A lone tyrosine, flanked by aspartates and glutamates, marks a largely helical site on the addiction module toxin RelE from Weissella confusa. An antibody Fv directed at this site was altered step by step. All structures and changes in binding described here were predicted by computation, and none was measured.

The target sequence: MEEQLTFPDGLKPVLPNVFLSRVTRFIADNDLKDISEDIYDELEAAVDFLAETNTLPPEYKLHLLVKQPWLGYLEFHLFDDILIIAKYNNRQNTFKFLWIKTHEELHDGNIE

The starting Fv: VH: QVQLQHSGGGLEQPGGSLRISCAASGFDLDIFAMSWVRQAPGKGLQWVSTIRRIGGSTHYADSVRGRFTVSRDTSKNMVYLQMNSLRVEDTALYYCVKLGSLSDFWGQGTLVTVSS VL: DIQMTQSPATLSVSPGETVTLSCRASQSVSNKLAWYRHKAGQAPMILVSGASNLASGAPARFSGSGYGTEFTLTITSLQSEDFAVYYCLQYNSRSYTFGQGTKVEVK

Predicted structure:
Amino acid sequence: MEEQLTFPDGLKPVLPNVFLSRVTRFIADNDLKDISEDIYDELEAAVDFLAETNTLPPEYKLHLLVKQPWLGYLEFHLFDDILIIAKYNNRQNTFKFLWIKTHEELHDGNIE
Amino acid sequence: QVQLQHSGGGLEQPGGSLRISCAASGFDLDIFAMSWVRQAPGKGLQWVSTIRRIGGSTHYADSVRGRFTVSRDTSKNMVYLQMNSLRVEDTALYYCVKLGSLSDFWGQGTLVTVSS
Amino acid sequence: DIQMTQSPATLSVSPGETVTLSCRASQSVSNKLAWYRHKAGQAPMILVSGASNLASGAPARFSGSGYGTEFTLTITSLQSEDFAVYYCLQYNSRSYTFGQGTKVEVK
């Protein structure tokens, strides 16, 4: 049984404007306009779970990435091929959303 | 401490318009979706509308679509419901609330009465 | 809109009993289902979200289960504050829907 990542109480989800811009561009680049509302719904659900339970339900498959260039980042699934890349800051107890990518885009990897 | 302060309710005639509002404190509207829920006298809870944080989309129950508009002003931490073409069946106690969370936040609501 | 049907409409029971309330959706809502307790003169109180996740501040005697179209709320050892109306809410679609409510009243 895979152990679920859990964070200290008071976890703060952070959605920077640059991340929100990346979501808009991701939807356009991947021709996903027809499911854009479903993507937004699932992002908000993930934010609600993180803020209220300090973790995500198991179906999101939250885990640490262990390969370059993503070593030390977190990943979870909104859908089968729609991935969120995030970073946890233990000093501030924040869960910062950074990228939205497909598996293929993740392997092409630019980490800046 | 989270608080939701409602205002703008009152009496209106059918066909009239009214705007109700909700001021949040201790709660950042930039992060969470907010909903309007109403309860008519002697009736159950009815979802009215939701405004989403991500993407900014708005959603409405069939009974109010085209007549009501939900909006927000994040600089004032406010949510609004503009109600046009009011009908008698819109008479209810209106709440703004965060639904579907493990901790919900409700205020006292504001009463809207529509009668001739 | 997705229709949410609750049963029974009214339940007459004694304190200390265990009860099970049902909620059925007209189409799948996955696990996006919440349960509320609503006592007259008070704001609704969330009990369960995500079908089975006990809400912060909800008593441990409440438990939820289900997925898709069929959901239940179980209350073990009913207390005086539990005589109230219970609502299920689906939040899976872009429009949300409450059930019509189940009234739990003292026998």
């Amino acid at each position: 049984m895979e152990e679920q990542l859990t964070f200290p109480d008071g976890l703060k989800p952070v959605l920077p404007n640059v991340f929100l811009s990346r979501v808009t561009r991701f939807i356009a680049d991947n021709d996903l306009k027809d499911i854009s509302e479903d993507i937004y719904d699932e992002l908000e659900a993930a934010v609600d779970f993180l803020a209220e339970t300090n973790t995500l339900p198991p179906e999101y498959k939250l885990h640490l990435l262990v390969k370059q260039p993503w070593l030390g980042y977190l990943e979870f699934h909104l859908f089968d091929d729609i991935l969120i890349i995030a970073k946890y800051n233990n000093r501030q107890n924040t869960f910062k959303f950074l990228w939205i990518k497909t598996h293929e885009e993740l392997h092409d990897g630019n980490i800046e | 401490q989270v608080q939701l302060q409602h205002s703008g309710g009152g009496l209106e005639q059918p066909g009239g318009s009214l705007r109700i509002s909700c001021a949040a404190s201790g709660f950042d509207l930039d992060i969470f979706a907010m909903s309007w829920v109403r309860q008519a006298p002697g009736k159950g809870l009815q979802w009215v509308s939701t405004i989403r944080r991500i993407g900014g989309s708005t959603h409405y129950a069939d009974s109010v679509r085209g007549r009501f508009t939900v909006s927000r002003d994040t600089s004032k931490n406010m949510v609004y419901l503009q109600m046009n073409s009011l009908r008698v069946e819109d008479t209810a106690l209106y709440y703004c609330v965060k639904l579907g969370s493990l901790s919900d936040f409700w205020g006292q609501g504001t009463l809207v009465t529509v009668s001739s | 809109d997705i229709q949410m049907t609750q049963s029974p409409a009214t339940l007459s029971v004694s304190p200390g009993e265990t009860v099970t309330l049902s909620c059925r959706a007209s189409q799948s809502v996955s696990n996006k289902l919440a349960w509320y307790r609503h006592k007259a003169g008070q704001a609704p109180m969330i009990l369960v979200s995500g079908a089975s996740n006990l809400a912060s501040g909800a008593p441990a005697r409440f438990s939820g289960s289900g997925y898709g179209t069929e959901f239940t709320l179980t209350i073990t050892s009913l207390q005086s504050e539990d005589f109230a109306v219970y609502y299920c809410l689906q939040y899976n679609s872009r429009s949300y829907t409450f059930g019509q409510g189940t009234k739990v009243e003292v026998k």

Numbering runs sequentially along each chain. HC and LC denote the antibody's heavy and light chains, and residues without either label belong to the target. Each mutant was built on and compared with the reference, the best design up to that point.

The first mutation, HC L102E, replaced a CDR-H3 leucine that rested against target Glu52. It was classified as affinity-reducing in the prediction. No reliable pose emerged, so the new contacts were unknown, but exchanging a hydrophobic side chain for a carboxylate beside a glutamate plausibly cost packing and added repulsion.

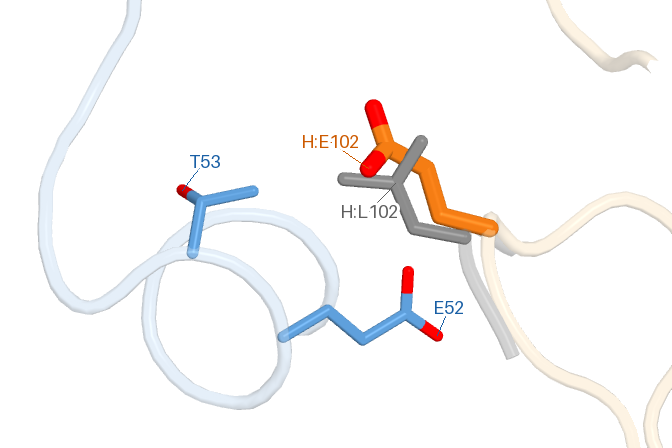
HC L102E beside target Glu52 and Thr53, with the old side chain gray, the new one orange and target residues blue. Throughout, dashed lines are the polar contacts of just the one model drawn; the description keeps to bonds found in a majority of the models.

HC F32H changed a CDR-H1 phenylalanine that lay against target Asp48 and Ala51. This variant was predicted to engage the target about as strongly as the reference, and was not kept. The histidine hydrogen-bonded to Asp48, perhaps just repaying the packing it gave up.

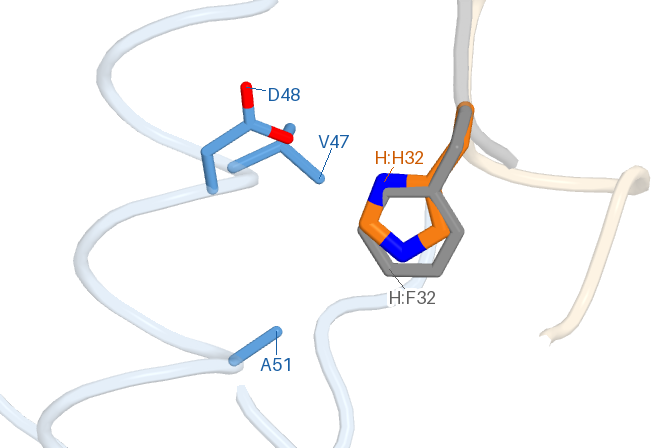
HC F32H with target Val47, Asp48 and Ala51.

HC I31T and HC I54V were made together. HC Ile31 had touched target Val47, while HC Ile54, in CDR-H2, had nestled among Leu15, Tyr40, Leu43 and Glu44. The pair weakened the modelled association, and the mutant could not be placed with confidence. Both mutations removed hydrophobic bulk, a likely cost, though their effects could not be separated.

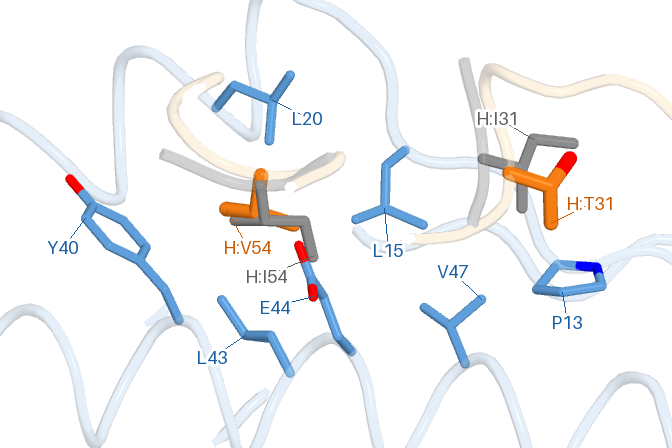
HC I31T and HC I54V near target Leu15, Tyr40, Leu43 and Val47.

The next mutant combined HC I54R, at that same nestled isoleucine, with HC G55L, at a glycine that only grazed target Tyr40. It was expected to grip more loosely than the reference. Again the pose was uncertain. A charge among leucines may have been unwelcome, but the substitution at the glycine could also have been responsible.

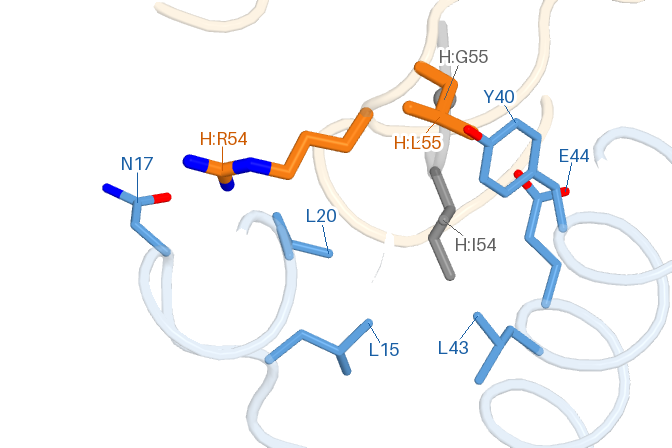
HC I54R and HC G55L, overlaid on the earlier design's pose, near target Leu15, Leu20, Tyr40 and Leu43.

HC F32R returned to the phenylalanine beside target Asp48 and Ala51. The predicted hold became far tighter, and this mutant became the reference. Arginine still lay against both residues, but also reached Glu52 and formed salt bridges with Asp48 and Glu52. Its long stem apparently preserved packing while its tip supplied the charge that phenylalanine lacked. Nearby, HC Ile31 gained contact with Pro13 and Leu15, and HC Arg53 hydrogen-bonded to Asn17.

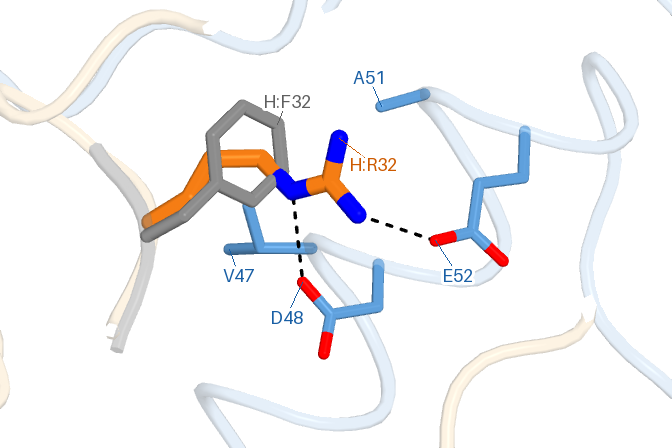
HC F32R with target Val47, Asp48, Ala51 and Glu52.

HC G55L was then tried alone, replacing the glycine at the edge of target Tyr40. The prediction classed it as affinity-reducing. The leucine did settle against Tyr40, but HC Ile31 lost Pro13, Leu15 and Val47, suggesting that the added bulk shifted the antibody on the site.

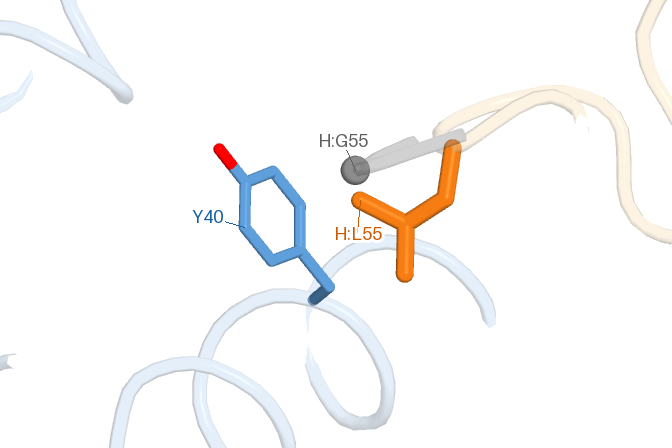
HC G55L beside target Tyr40.

HC I31M altered the isoleucine now seated on target Pro13, Leu15 and Val47. This variant engaged the target less strongly in the model. Methionine touched Val14 and Leu15 but left Pro13 and Val47, and HC Arg32 came off Ala51. Despite new backbone hydrogen bonds from CDR-H2 to Glu44, the flexible side chain seemed a poorer fit than the compact, branched one.

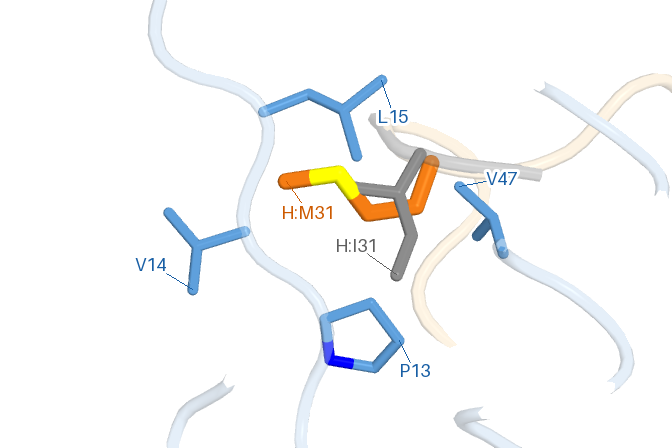
HC I31M with target Pro13, Val14, Leu15 and Val47.

HC S101A and HC S103E changed two CDR-H3 serines, the former hydrogen-bonded to target Glu52 and the latter just brushing it. Together they strengthened the predicted association, and both entered the reference. HC Ala101 sat against Asp48, and HC Glu103 lay along Glu52 despite their like charges. Added packing may have outweighed the repulsion, but neither mutation could be credited individually.

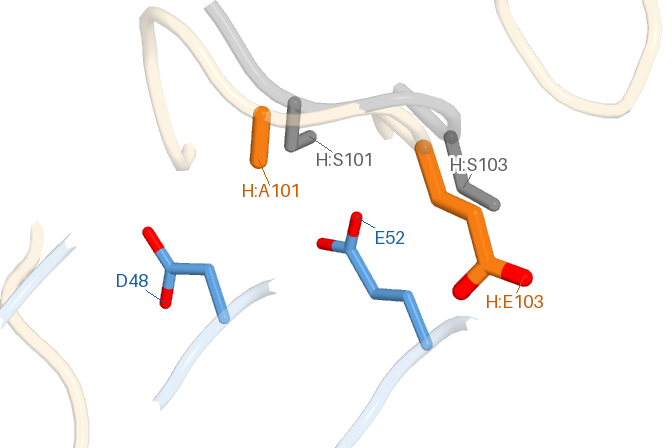
HC S101A and HC S103E with target Asp48 and Glu52.

HC S57I replaced a CDR-H2 serine that had hydrogen-bonded to target Glu37 at the start but had no stable contact in this reference. The computed grip loosened. Isoleucine reached Tyr40, so the contacts did not explain the loss.

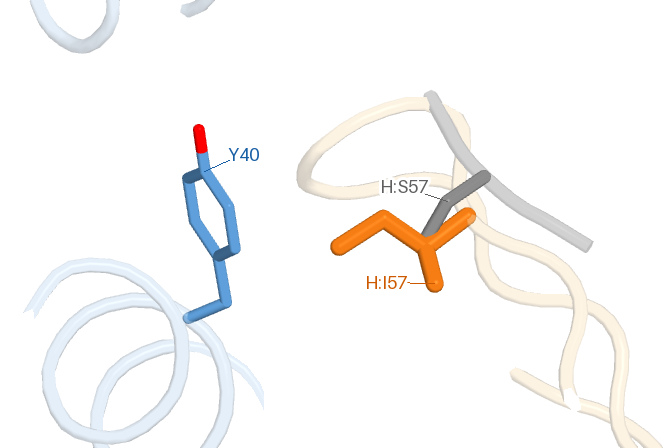
HC S57I beside target Tyr40.

HC G55L was revisited on the updated reference, where the glycine still only skimmed target Tyr40. The modelled hold was looser. Leucine again met Tyr40, and HC Arg52 gained packing on Glu44, but contacts were lost between HC Arg53 and Asn17, HC Lys98 and Glu44, and HC Ala101 and Asp48. As before, a local gain seemed to be paid for elsewhere.

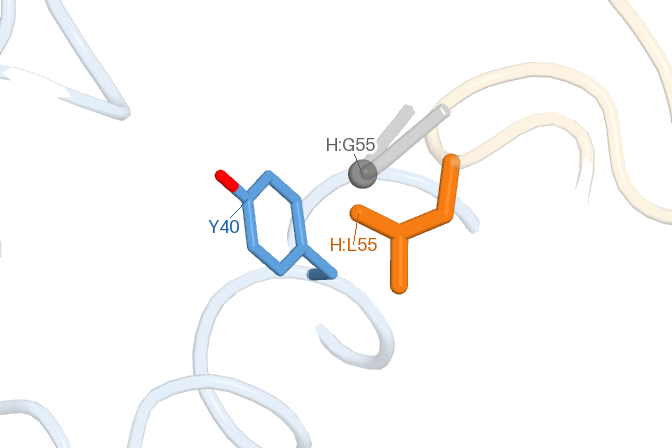
HC G55L and target Tyr40 in the updated background.

HC R52Q was paired with LC Y91N. The CDR-H2 arginine had formed salt bridges with target Asp41 and Glu44, while the CDR-L3 tyrosine had scarcely reached Asp41. The mutant was predicted to be affinity-reducing. Glutamine kept only a hydrogen bond to Asp41, and asparagine made no lasting contact. Lost charge pairing was a likely cause, though the LC mutation may have contributed.

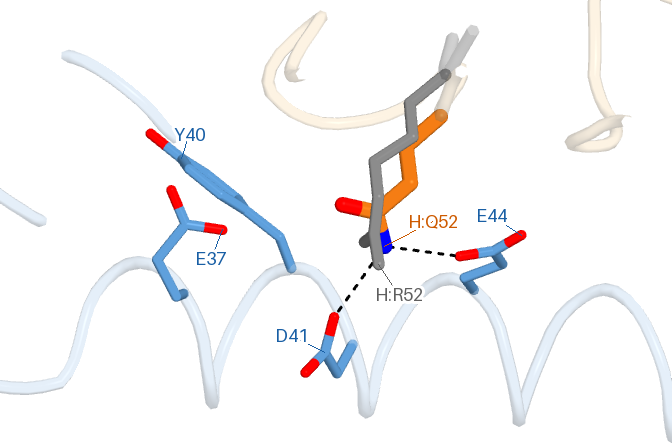
HC R52Q with target Glu37, Tyr40, Asp41 and Glu44.

HC R32F reverted the arginine that bridged target Asp48 and Glu52. The revertant was predicted to engage less strongly than the reference. Phenylalanine rested on Val47 and Ala51, leaving the arginine's salt bridges unreplaced, and HC Lys98 also lost its pairing with Glu44 and Asp48. This supported the reading that positive charge mattered at HC position 32.

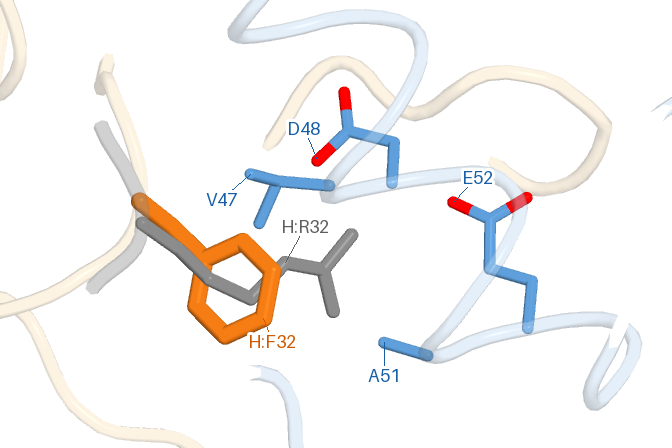
HC R32F with target Val47, Asp48, Ala51 and Glu52.

HC E103D shortened the glutamate lying along target Glu52, and this weakened the computed association. Aspartate made a backbone hydrogen bond to Glu52 but no longer packed against it, while the like charges stayed close. HC Leu102 also lost Phe49, and the salt bridges from HC Lys98 to Glu44 and LC Lys32 to Glu42 disappeared. Glutamate's value therefore probably lay in its length.

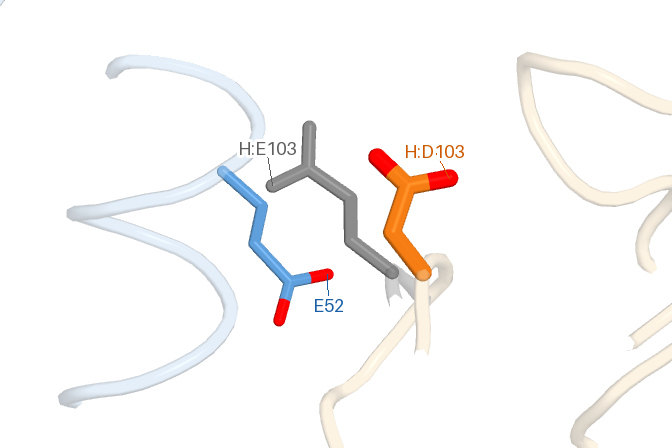
HC E103D beside target Glu52.

HC R32I and HC R52H replaced both the arginine paired with target Asp48 and Glu52 and the one paired with Asp41 and Glu44. The mutant was expected to grip more loosely. Isoleucine hardly reached Asp48, while histidine leaned on Glu44 and hydrogen-bonded to it. LC Arg94 picked up a salt bridge to Asp41, apparently too little to offset the combined loss of charge.

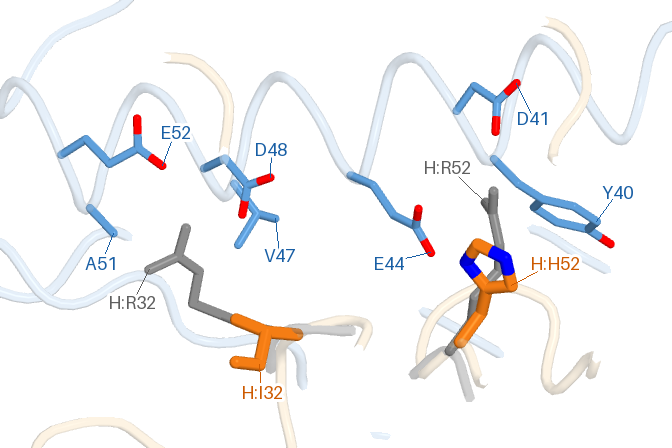
HC R32I and HC R52H near target Asp41, Glu44, Asp48 and Glu52.

HC K98L came with LC R94Q. The CDR-H3 lysine had formed salt bridges with target Glu44 and Asp48, and the CDR-L3 arginine had lain against Glu37 and paired with its charge. The predicted hold was far looser. Leucine found no steady partner, glutamine kept only the packing on Glu37, and HC Ile31 slipped off Pro13 and Leu15. Removing positive charge from an acidic interface probably explained the drop, although each mutation's share was unknown.

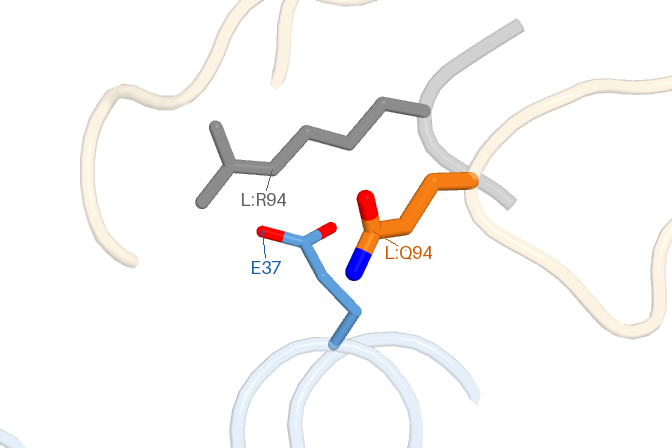
LC R94Q beside target Glu37.

LC Y91H changed the tyrosine at the fringe of target Asp41. The prediction classed it as affinity-enhancing, and it joined the reference. Histidine itself made only glancing contact with Asp41. The gains appeared in CDR-H2, where HC Ile54 reached Leu20, HC Ser57 hydrogen-bonded to Glu37, and HC His59 rested against Glu37. The benefit was thus probably indirect, perhaps a slight reseating of the Fv.

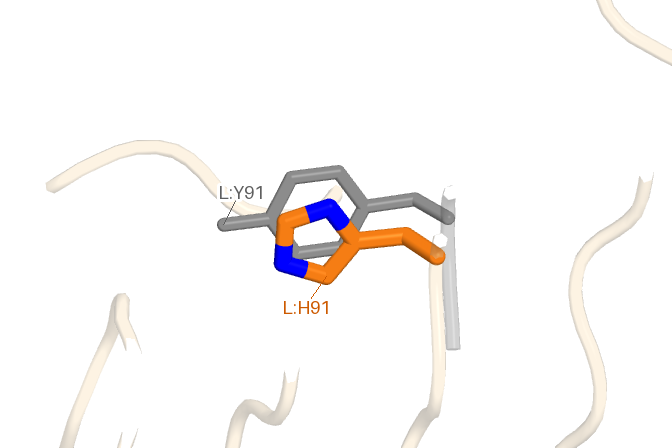
LC Y91H, with no target residue near enough to be drawn.

HC R52G and HC G55D altered the arginine now bridging target Glu37, Asp41 and Glu44 and the glycine bordering Tyr40. This variant engaged the target far less strongly in the model. Neither new residue held a contact, and HC Ile31 and HC Ile54 lost some packing, although LC Arg94 paired with Asp41 and Glu44. Deleting a positive charge and adding a negative one likely suited this surface poorly, but the two effects were not isolated.

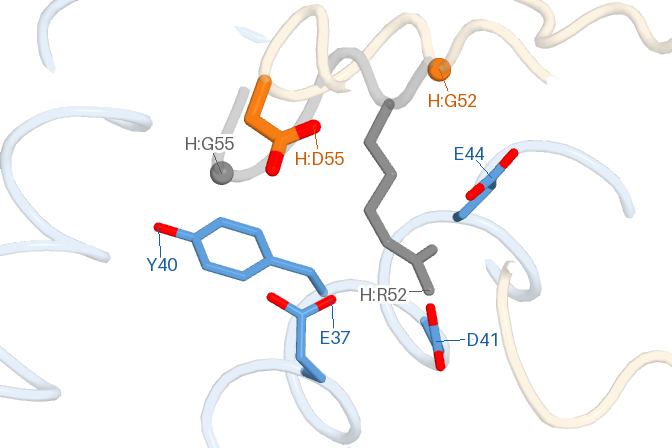
HC R52G and HC G55D with target Glu37, Tyr40, Asp41 and Glu44.

HC I54S replaced the isoleucine seated among target Leu15, Leu20, Tyr40 and Leu43. It greatly weakened the predicted association. Serine made no stable contact, HC His59 lost Glu37, and HC Arg52 lost its packing on Asp41. This single mutation suggested that the isoleucine anchored CDR-H2 in a hydrophobic patch, consistent with the earlier double mutants carrying valine or arginine there.

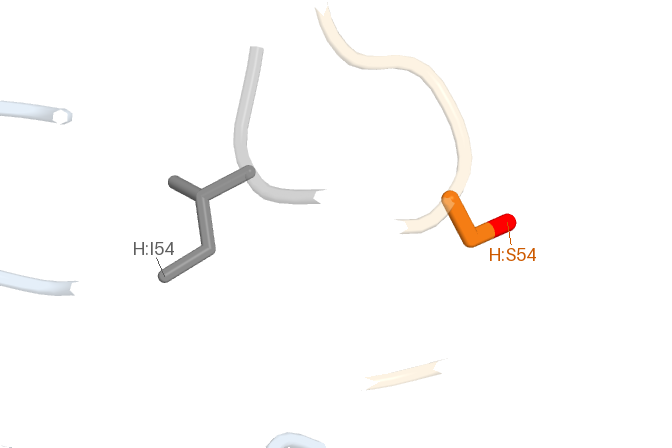
HC I54S, with the old binder overlaid on the new pose and no target residue near enough to be drawn.

The best design overall carried HC F32R, HC S101A, HC S103E and LC Y91H. It had a confidently modelled interface and was predicted to bind far better than the starting Fv.

Its sequence: VH: QVQLQHSGGGLEQPGGSLRISCAASGFDLDIRAMSWVRQAPGKGLQWVSTIRRIGGSTHYADSVRGRFTVSRDTSKNMVYLQMNSLRVEDTALYYCVKLGALEDFWGQGTLVTVSS VL: DIQMTQSPATLSVSPGETVTLSCRASQSVSNKLAWYRHKAGQAPMILVSGASNLASGAPARFSGSGYGTEFTLTITSLQSEDFAVYYCLQHNSRSYTFGQGTKVEVK

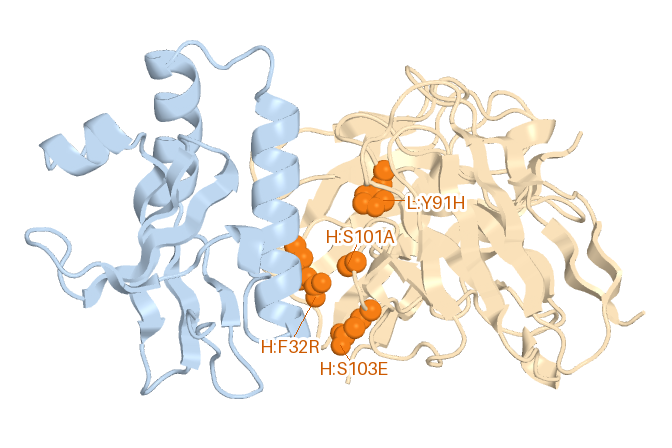
The final complex, with the target pale blue, the binder pale orange and side chains that differ from the start shown as orange spheres.

Taken together, the predictions favored long, positively charged side chains along the target's acidic stripe. Arginine at HC 32, facing Asp48 and Glu52, had the most direct support. HC Arg52 served Glu37, Asp41 and Glu44, HC Lys98 served Asp48, and LC Lys32 served Asp41 and Glu42, with LC Arg94 lying against Glu37. The HC 52, HC 98 and LC 94 positions were tested only in double mutants, and LC 32 was never varied.

Beside that stripe, the models favored branched hydrophobic side chains: isoleucine at HC 54 for Leu15, Leu20, Tyr40 and Leu43, and isoleucine at HC 31 for Pro13, Leu15 and Val47. In CDR-H3 they preferred Ala101, Leu102 and Glu103 packed around target Asp48, Phe49 and Glu52, and at LC 91 they preferred histidine to tyrosine.

The changes the predictions disfavored were stripping away positive charges, shrinking or polarizing the isoleucines, putting methionine at HC 31, making HC 102 acidic, and shortening HC Glu103. They also argued against hydrophobic bulk at HC 55 or HC 57, where reaching target Tyr40 consistently came with weaker predicted binding.